# Fitting an antibody Fv to a charged face of a Cna B-type domain

A surface that mixes acids and bases is an awkward one to bind. Its charged groups give up water when covered, and a side chain that complements one may repel its neighbor. This site, on a Cna B-type domain-containing protein from Bacillus, posed that problem across a set of strands and loops.

Target sequence: PVAGYESKVSGTDITNTKVAKLTVEGTKTWNDNQATDRPSSIKVDLLQNGKVVDIKEVTAETNWKYTFEKLQAYDAEGKAYKYGVKEQPVAGYESKVKGYDITNTKVGET

Starting Fv, heavy and light variable domains: VH: EVQLQQSGPELVKPGASVKISCKTSGYSFTNSYIYWVKQSLGKSLEWIGGNYAGNGYATYKQFFKGKATLTVDKSSSTAYMELRSLTSEDSAVYYCARRSLTIREREEFWGQGTSVTVSS VL: DIVMTQSQKFMSTSVGDRVSVTCKSSQNIRNDVAWYQQKPGQSPKALIYSASKRFSGVPDHFTGSGSGTDFTLTISNVQSADLAEYFCQQTKSASRTFGGGTKLEIK

The predicted pose of the binder on its target:
């Protein structure tokens, strides 16, 4: 077997299929000087090839960490999916994503 | 079907410890926040703390730090609460509850409760 | 800790009535309030989150309202099955707190 593939034998034929699973995980960080009006939760969109395929709530209960597990690494034709994340808008904050880590910075007076 | 099955009643002596289990089924265990609530006879609900089942991160109400220890076991989809140095004030029904971290379905499920009686 | 106060411990009502259960927080918690129902001998059941949104399967005669520090659970057209104790809960902080509860009696 080849790493990231499953081997399937049917009679004398051997077929290798890309079936690898991956995990997207990250940390939410707040640059707001412990603001008292910080929201109690935020929503993180998981993007697969630019399209939202899952949404999770992230809160202090998870220590502002999130994970999307058991994601398909490849499409049916063996081409790698491109995964990303974005945060749904949060009033009073500017959101920046680096890899899978999200930082909100409290904007000035608006 | 989502179910939270708690371990059975406990009758224990002061100073002992007890470990209550909360076995879950019908959903992804790691996509859960599992929390615990104390209800003494005739009294309100007291939140004790909880775990993010994805990595075991625990949060506690300050009063229960040192009294309760909250853990999860991913392989068995089970959350645990250990209560130590028991006194009569620990006698209560203890509930576990599960909240999904996926926002598509806004559901919260509770276990049936575990009665703990501490008798001298 | 954020203190949640339910000033009425007991309320009495009749089938068909409209009753309001109130809850006040010790600080502004915006809409981070949940409401729970506990029928005699049963585990609590979640009714309302985010002050006014119903959990799946909750009948629409339960209505939540309020923001900031003052919150209300309204039960319209009260039914005998609504005999229960009702609790508010703040969800602003990870260290959740419940109100003291309001027992609803139905004549």
């Amino acid at each position: 077997p080849v790493a990231g593939y499953e081997s399937k034998v049917s009679g004398t034929d051997i077929t290798n299929t890309k079936v690898a699973k991956l995990t997207v995980e990250g940390t939410k960080t707040w640059n707001d000087n412990q603001a008292t009006d910080r929201p109690s939760s935020i929503k993180v969109d998981l993007l697969q090839n630019g399209k939202v395929v899952d949404i999770k709530e992230v809160t202090a209960e998870t220590n502002w960490k999130y994970t999307f597990e058991k994601l398909q690494a490849y499409d049916a034709e063996g081409k790698a999916y491109k995964y990303g994340v974005k945060e749904q808008p949060v009033a009073g904050y500017e959101s920046k994503v680096k890899g899978y880590d999200i930082t909100n910075t409290k904007v000035g007076e608006t | 079907e989502v179910q939270l099955q708690q371990s059975g009643p406990e009758l224990v002596k002061p100073g002992a410890s007890v470990k209550i289990s909360c076995k879950t089924s019908g959903y992804s265990f790691t996509n859960s926040y599992i929390y615990w609530v104390k209800q003494s006879l005739g009294k309100s609900l007291e939140w004790i703390g909880g775990n993010y089942a994805g990595n075991g991160y625990a949060t506690y109400k300050q009063f229960f730090k040192g009294k309760a220890t909250l853990t999860v076991d991913k392989s068995s989809s089970t959350a645990y609460m250990e209560l130590r140095s028991l006194t009569s004030e620990d006698s209560a029904v203890y509930y576990c509850a599960r909240r999904s971290l996926t926002i598509r379905e806004r559901e919260e499920f509770w276990g049936q409760g575990t009665s703990v009686t501490v008798s001298s | 800790d954020i203190v949640m106060t339910q000033s009425q411990k007991f309320m009495s009502t009749s089938v068909g009535d409209r009753v309001s259960v109130t809850c006040k927080s010790s600080q502004n918690i915006r809409n981070d309030v949940a409401w729970y129902q506990q029928k005699p001998g049963q585990s609590p059941k979640a009714l309302i989150y985010s002050a006014s949104k119903r959990f799946s399967g909750v009948p629409d005669h339960f209505t939540g309202s309020g923001s900031g520090t003052d919150f209300t659970l309204t039960i319209s057209n009260v039914q005998s099955a609504d005999l229960a104790e009702y609790f508010c809960q703040q969800t602003k902080s990870a260290s959740r707190t419940f109100g003291g509860g309001t027992k609803l009696e139905i004549k």

All structures and effects described here came from computation, and none was measured. Numbering runs sequentially along each chain. Binder residues are marked heavy or light, and the rest belong to the target.

In the starting model, CDR-H3 lay along the I55–E57 strand, where heavy R99 and R106 formed salt bridges with E57. In the next loop, E61 paired with heavy R99 and light R96, while heavy Y33, Y52 and Y57 rested against E61–N63. CDR-H1 hydrogen-bonded to K56 and E69, and the light chain to S40 and the R38 backbone.

## The strand edge and the flanking loops

Round 1 tried heavy Y52→S + heavy I103→L. Compared with the starting design, the variant showed essentially no change in predicted affinity. Serine still touched T62, and leucine kept the isoleucine's contacts with K43, I55 and E57 while adding a backbone hydrogen bond to I55. Heavy T102 also gained hydrogen bonds to the strand. Either both replacements were tolerated or their effects cancelled, and the starting design was kept.

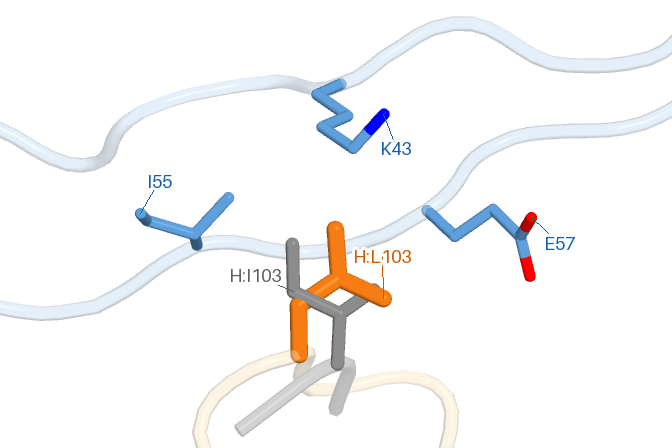
Heavy I103→L beside K43, I55 and E57, with the old side chain in gray, the new one in orange and target residues in blue. In every panel, a dashed line is a polar contact in that particular model; the text goes by what most predictions agree on, which may be fewer bonds.

In round 2, heavy T30→V + heavy T102→P likely disfavored complex formation strongly, and the variant could not be placed reliably on the target. Valine lacks the hydroxyl with which heavy T30 could bond to E69. Heavy T102 had only grazed D54–K56, but proline there may have distorted the backbone that paired with the strand.

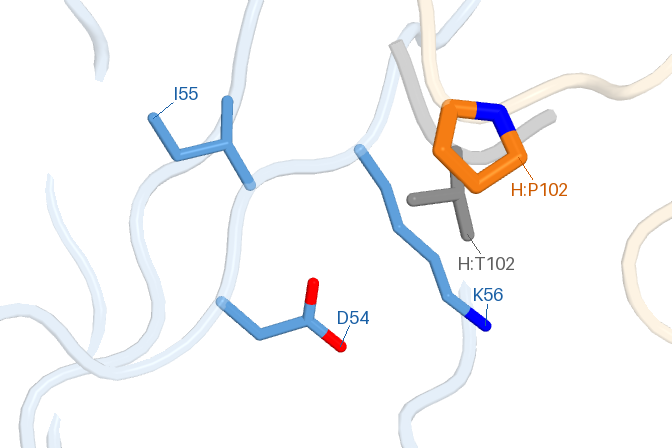
Heavy T102→P laid onto the earlier pose, with D54, I55 and K56.

Round 3 introduced light R30→H + light R96→G, and the expected effect on affinity was severely detrimental. No trustworthy pose emerged here either. Light R30 had merely brushed D37–P39, whereas light R96 had formed a salt bridge with E61 that glycine cannot supply, making that the more plausible cause.

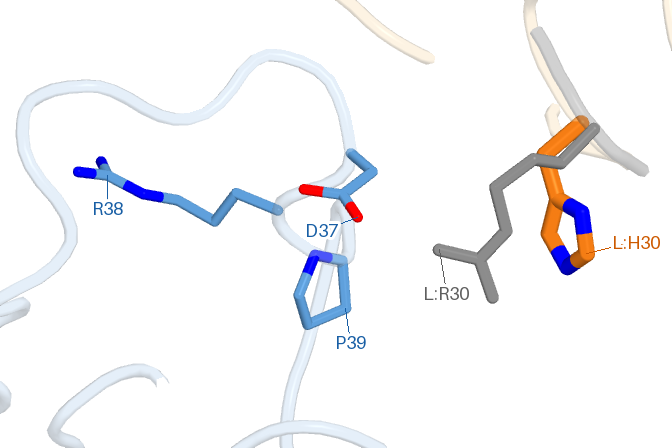
Light R30→H laid onto the earlier pose, with D37, R38 and P39.

Round 4 set heavy Y33→E + heavy Y52→D against the best design so far, and the advantage in predicted binding went to the existing design by a wide margin. The variant's placement was again uncertain. The tyrosines had rested on E61 and T62, so two new carboxylates near an acidic loop probably exchanged packing for repulsion.

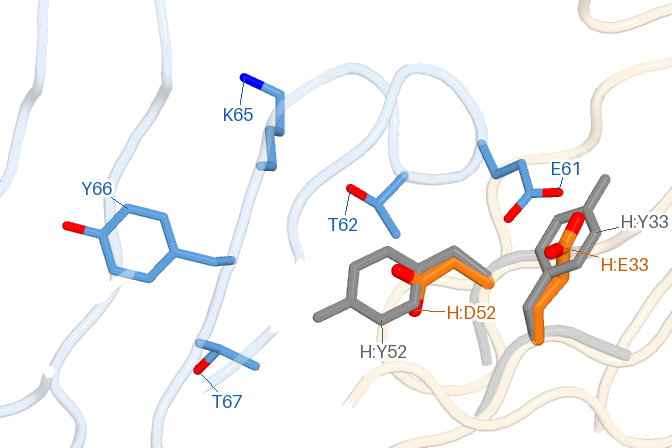
Heavy Y33→E + heavy Y52→D laid onto the earlier pose, with E61, T62 and K65–T67.

## The T36–S40 loop, D54–K56 and E61

In round 5, the binder carrying heavy T102→R + light K92→R showed a gain in predicted affinity over the best design so far. Where threonine had hardly reached the strand, heavy R102 lay against D54 and formed a salt bridge with it. Light R92 kept the lysine's hydrogen bond to the R38 backbone and added one to the T36 backbone, as suits a guanidinium group with several donors. Either could have contributed, and both were carried forward.

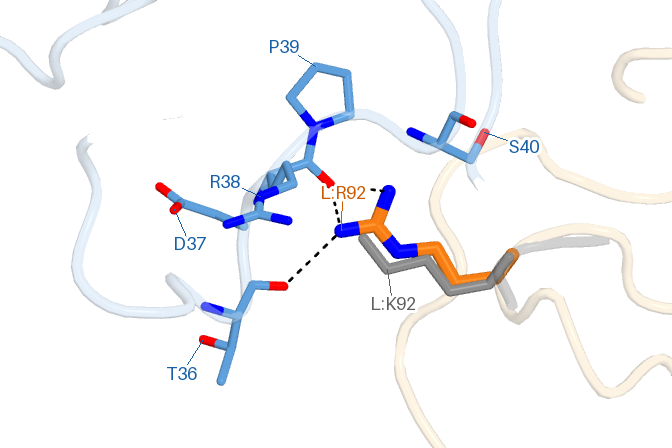
Light K92→R beside the target loop from T36 to S40.

In round 6, light R92→F + light S95→R likely disfavored complex formation. Phenylalanine has no side-chain donor, and the backbone hydrogen bonds gave way to glancing contact with T36 and S40. Light position 95 found no lasting partner as either serine or arginine, and heavy R99 lost its bridge to E61. This loop appeared to prefer a donor to a nonpolar ring.

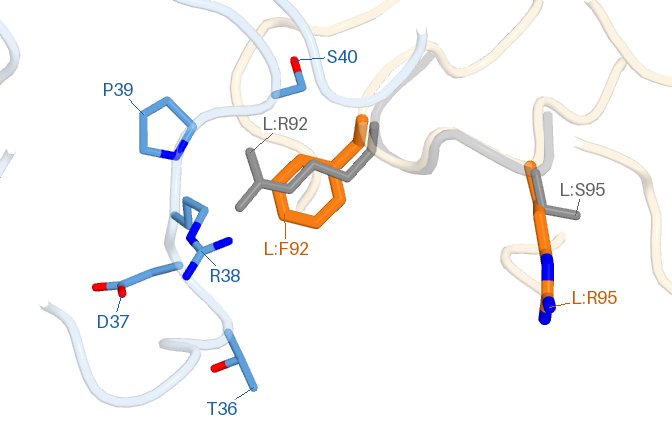
Light R92→F + light S95→R, with target residues T36 to S40.

Round 7 tested heavy R99→K + light R96→Y, with a detrimental expected effect on affinity. Both arginines had formed salt bridges with E61. Lysine kept the charge but made no consistent contact, while tyrosine offered E61 packing and a neutral hydrogen bond. Heavy R102 and R104 also lost contacts along the strand. Arginine's reach and charge together seemed to matter at E61.

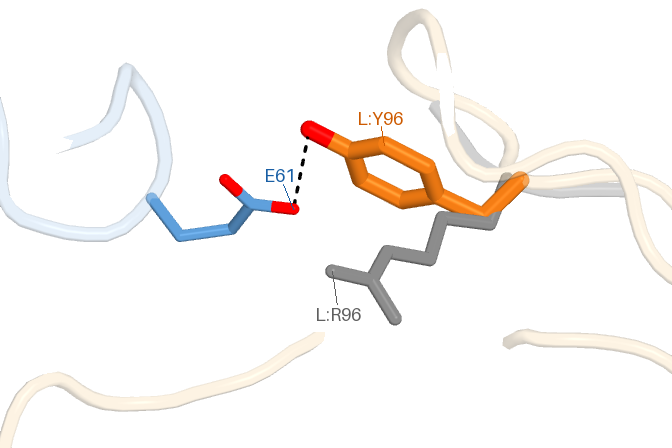
Light R96→Y beside E61.

Round 8 compared heavy N31→S + light K53→N with the best design so far, and predicted binding favored the variant. Serine preserved the hydrogen bond to K56. Light K53 had sat close to the like-charged K43, and the neutral asparagine stayed clear of the target. Relief of repulsion is a reasonable explanation, although it was not isolated. Both replacements were kept, despite some lost packing by heavy R102 and I103.

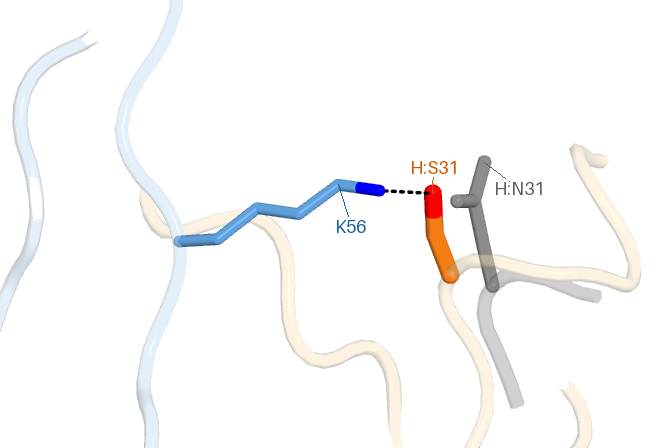
Heavy N31→S beside K56.

In round 9, the binder carrying heavy S31→N + heavy R102→T showed a large loss of predicted affinity relative to the best design so far. Both were returns to starting residues. Heavy position 31 bonded to K56 either way, but threonine gave up the arginine's salt bridge with D54 and its packing against K56. The heavy K74 bridge to E69 and the heavy R104 bond to the V53 backbone also disappeared. With round 5, this pointed to heavy R102 as valuable.

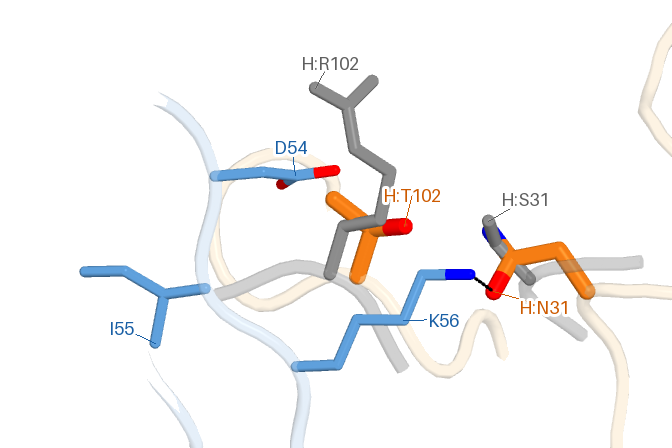
Heavy R102→T + heavy S31→N, with D54, I55 and K56.

## CDR-H2 and the E61–K65 stretch

In round 10, heavy Y57→W + light A94→R likely disfavored complex formation to a large degree. Tyrosine had covered E61, T62 and N63, whereas tryptophan lay against K65. Light R94, replacing an alanine that just reached E61, contacted A60 and E61 and hydrogen-bonded to N63. Heavy Y52 newly engaged T67, and heavy R104 lost V53. The bulkier pair seemed to have shifted the binder into a poorer fit despite the new contacts.

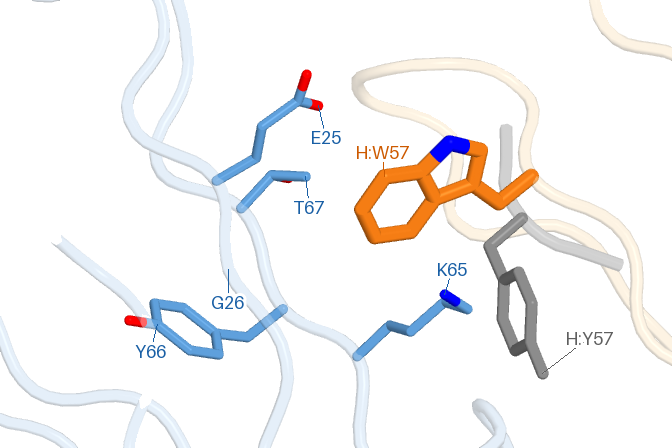
Heavy Y57→W with the old binder laid onto the new pose, showing E25, G26 and K65–T67.

Round 11 brought heavy N55→D + heavy E107→S, and the expected effect on affinity was beneficial. Asparagine had only skimmed T62 and K65, while the similarly sized aspartate formed a salt bridge with K65. Heavy position 107 had no persistent contact before or after, though removing an acid may have helped near the target's own acids. This variant became the best design so far.

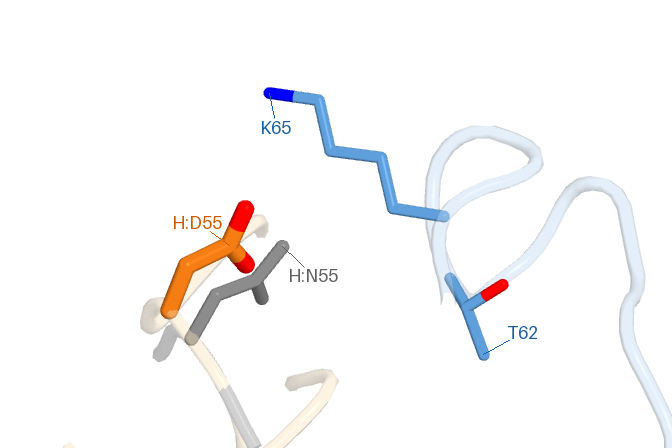
Heavy N55→D beside T62 and K65.

Round 12 weighed heavy D55→G + heavy Y57→T against that design, and the variant fell far behind in predicted binding. Glycine surrendered the K65 bridge, and threonine retained only a faint contact with N63 in place of the tyrosine's broad coverage. Both a larger and a smaller residue at heavy position 57 had now lost that coverage, suggesting that tyrosine fitted the loop well.

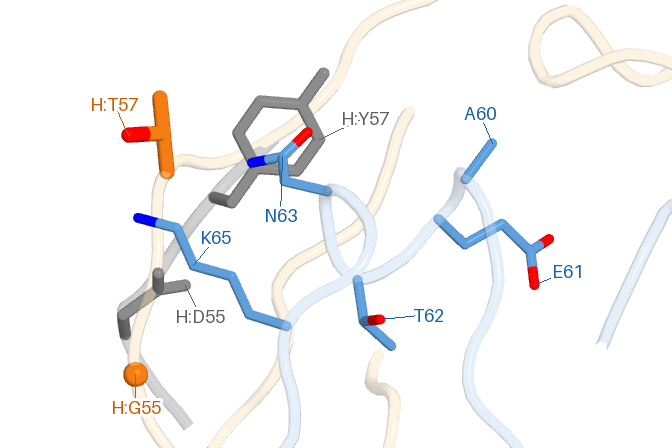
Heavy D55→G + heavy Y57→T, with A60–N63 and K65.

## Around E57, S40 and T67

In round 13, the binder carrying heavy R106→L + light R30→G showed lower predicted affinity than the best design so far. Leucine could not replace the salt bridge to E57, and glycine lost the contact light R30 had by then made with D37. Each replacement took a positive charge away from a target acid, so either could have been responsible.

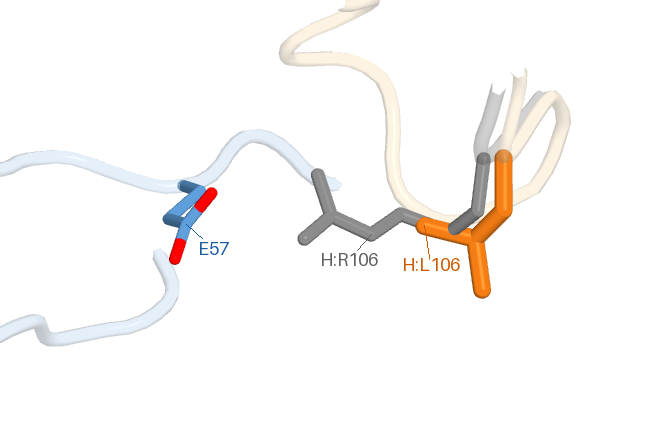
Heavy R106→L beside E57.

In round 14, light D32→H + light R96→S likely disfavored complex formation. Histidine maintained the hydrogen bond to S40 and added packing there. Serine, however, left E61 without its light-chain salt bridge, and heavy Y57 slipped off T62. As in rounds 3 and 7, losing light R96 was a likely cost.

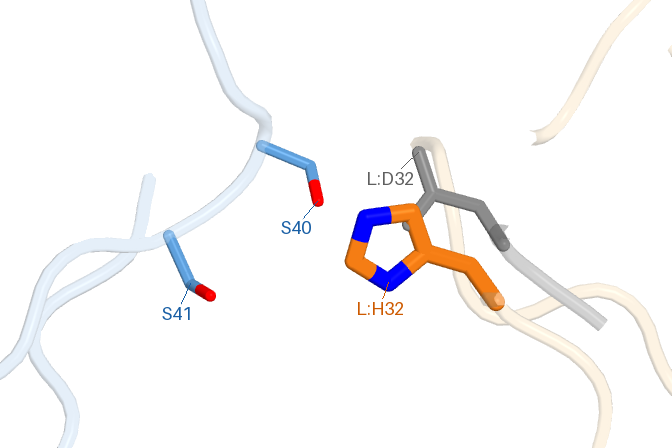
Light D32→H beside S40 and S41.

Round 15 made heavy S31→D + heavy Y52→D, and the expected effect on affinity was detrimental. The contacts did not explain this: the hydrogen bond to K56 became a salt bridge, heavy D52 still touched T62, and heavy T59 reached E61. Since serine at heavy position 52 had appeared tolerable, the cost may have lain in desolvating new carboxylates near an acidic surface.

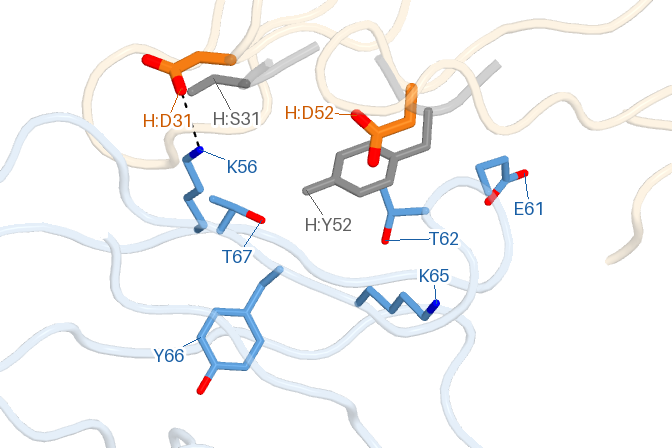
Heavy S31→D + heavy Y52→D, with K56, E61, T62 and K65–T67.

Round 16 matched heavy L101→D + heavy R106→H against the best design so far, which held a large advantage in predicted binding. Aspartate kept the backbone hydrogen bond to E57 and bridged to K56, but lost the leucine's contact with T62. Histidine scarcely reached E57, where arginine had formed a salt bridge. E57 thus lost a counter-charge and gained an acidic neighbor, which new heavy-chain hydrogen bonds to T67 and E69 apparently could not offset.

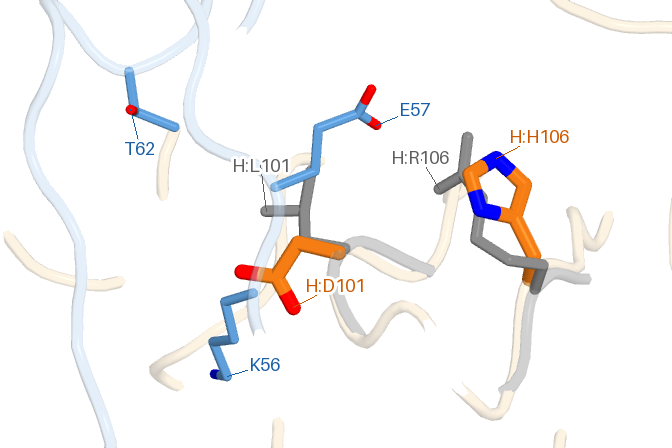
Heavy L101→D + heavy R106→H, with K56, E57 and T62.

In round 17, the binder carrying heavy G54→A + light F55→Y showed a gain in predicted affinity over the best design so far. Alanine lightly touched T67, which glycine had not, and light position 55 stayed off the target with either ring. Heavy R99 regained its starting salt bridge with E57. The benefit may have been indirect, perhaps through firmer loops, and both replacements were kept.

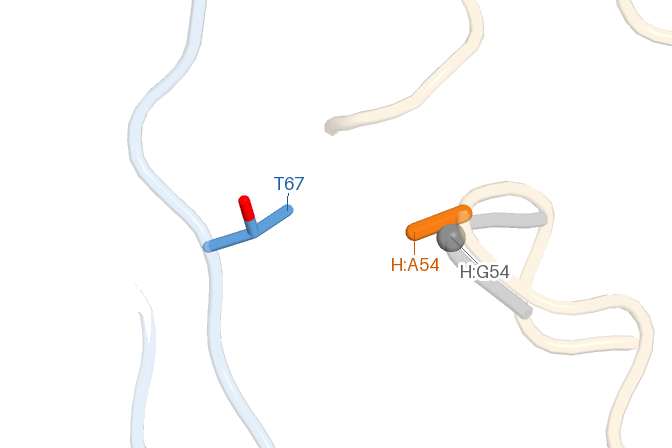
Heavy G54→A beside T67.

## The assembled interface

The round 17 design was the best overall, with a confidently modelled interface and far better predicted binding than the start. It carried heavy N31→S + G54→A + N55→D + T102→R + E107→S and light K53→N + F55→Y + K92→R.

Final Fv: VH: EVQLQQSGPELVKPGASVKISCKTSGYSFTSSYIYWVKQSLGKSLEWIGGNYAADGYATYKQFFKGKATLTVDKSSSTAYMELRSLTSEDSAVYYCARRSLRIRERSEFWGQGTSVTVSS VL: DIVMTQSQKFMSTSVGDRVSVTCKSSQNIRNDVAWYQQKPGQSPKALIYSASNRYSGVPDHFTGSGSGTDFTLTISNVQSADLAEYFCQQTRSASRTFGGGTKLEIK

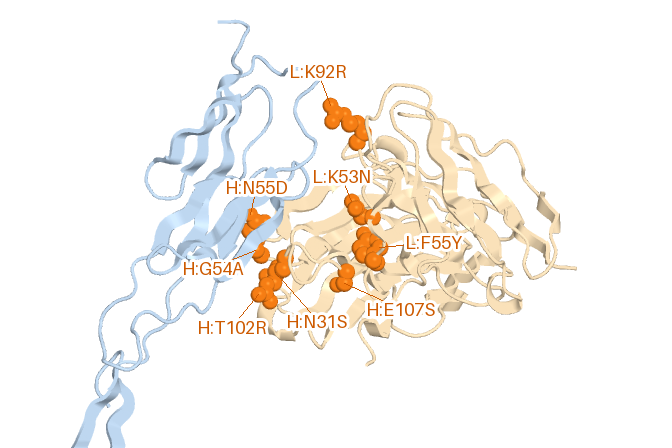
The whole final complex, with the target in pale blue, the binder in pale orange and side chains that differ from the start as orange spheres.

Because replacements came in pairs, preferences at single positions remain inferences. The predictions favored arginines facing the target's acids: heavy R102 at D54, heavy R99 and R106 at E57, and heavy R99 and light R96 at E61. They also favored a donor at light position 92 for the T36 and R38 backbone, tyrosine at heavy position 57 over E61–N63, and aliphatic residues at heavy positions 101 and 103, whose backbones paired with the strand. A small hydrogen-bonding side chain at heavy position 31 sufficed for K56, as did neutral asparagine at light position 53 near K43. Aspartate at heavy position 55 looked useful, although its K65 bridge was not among the final model's main contacts.

The predictions argued against giving up those arginines, putting proline at heavy position 102, resizing heavy Y57, or adding acids at heavy positions 31, 33, 52 and 101. A new charge had to suit its whole neighborhood, since both variants that gained a salt bridge to K56 were still predicted to bind less well.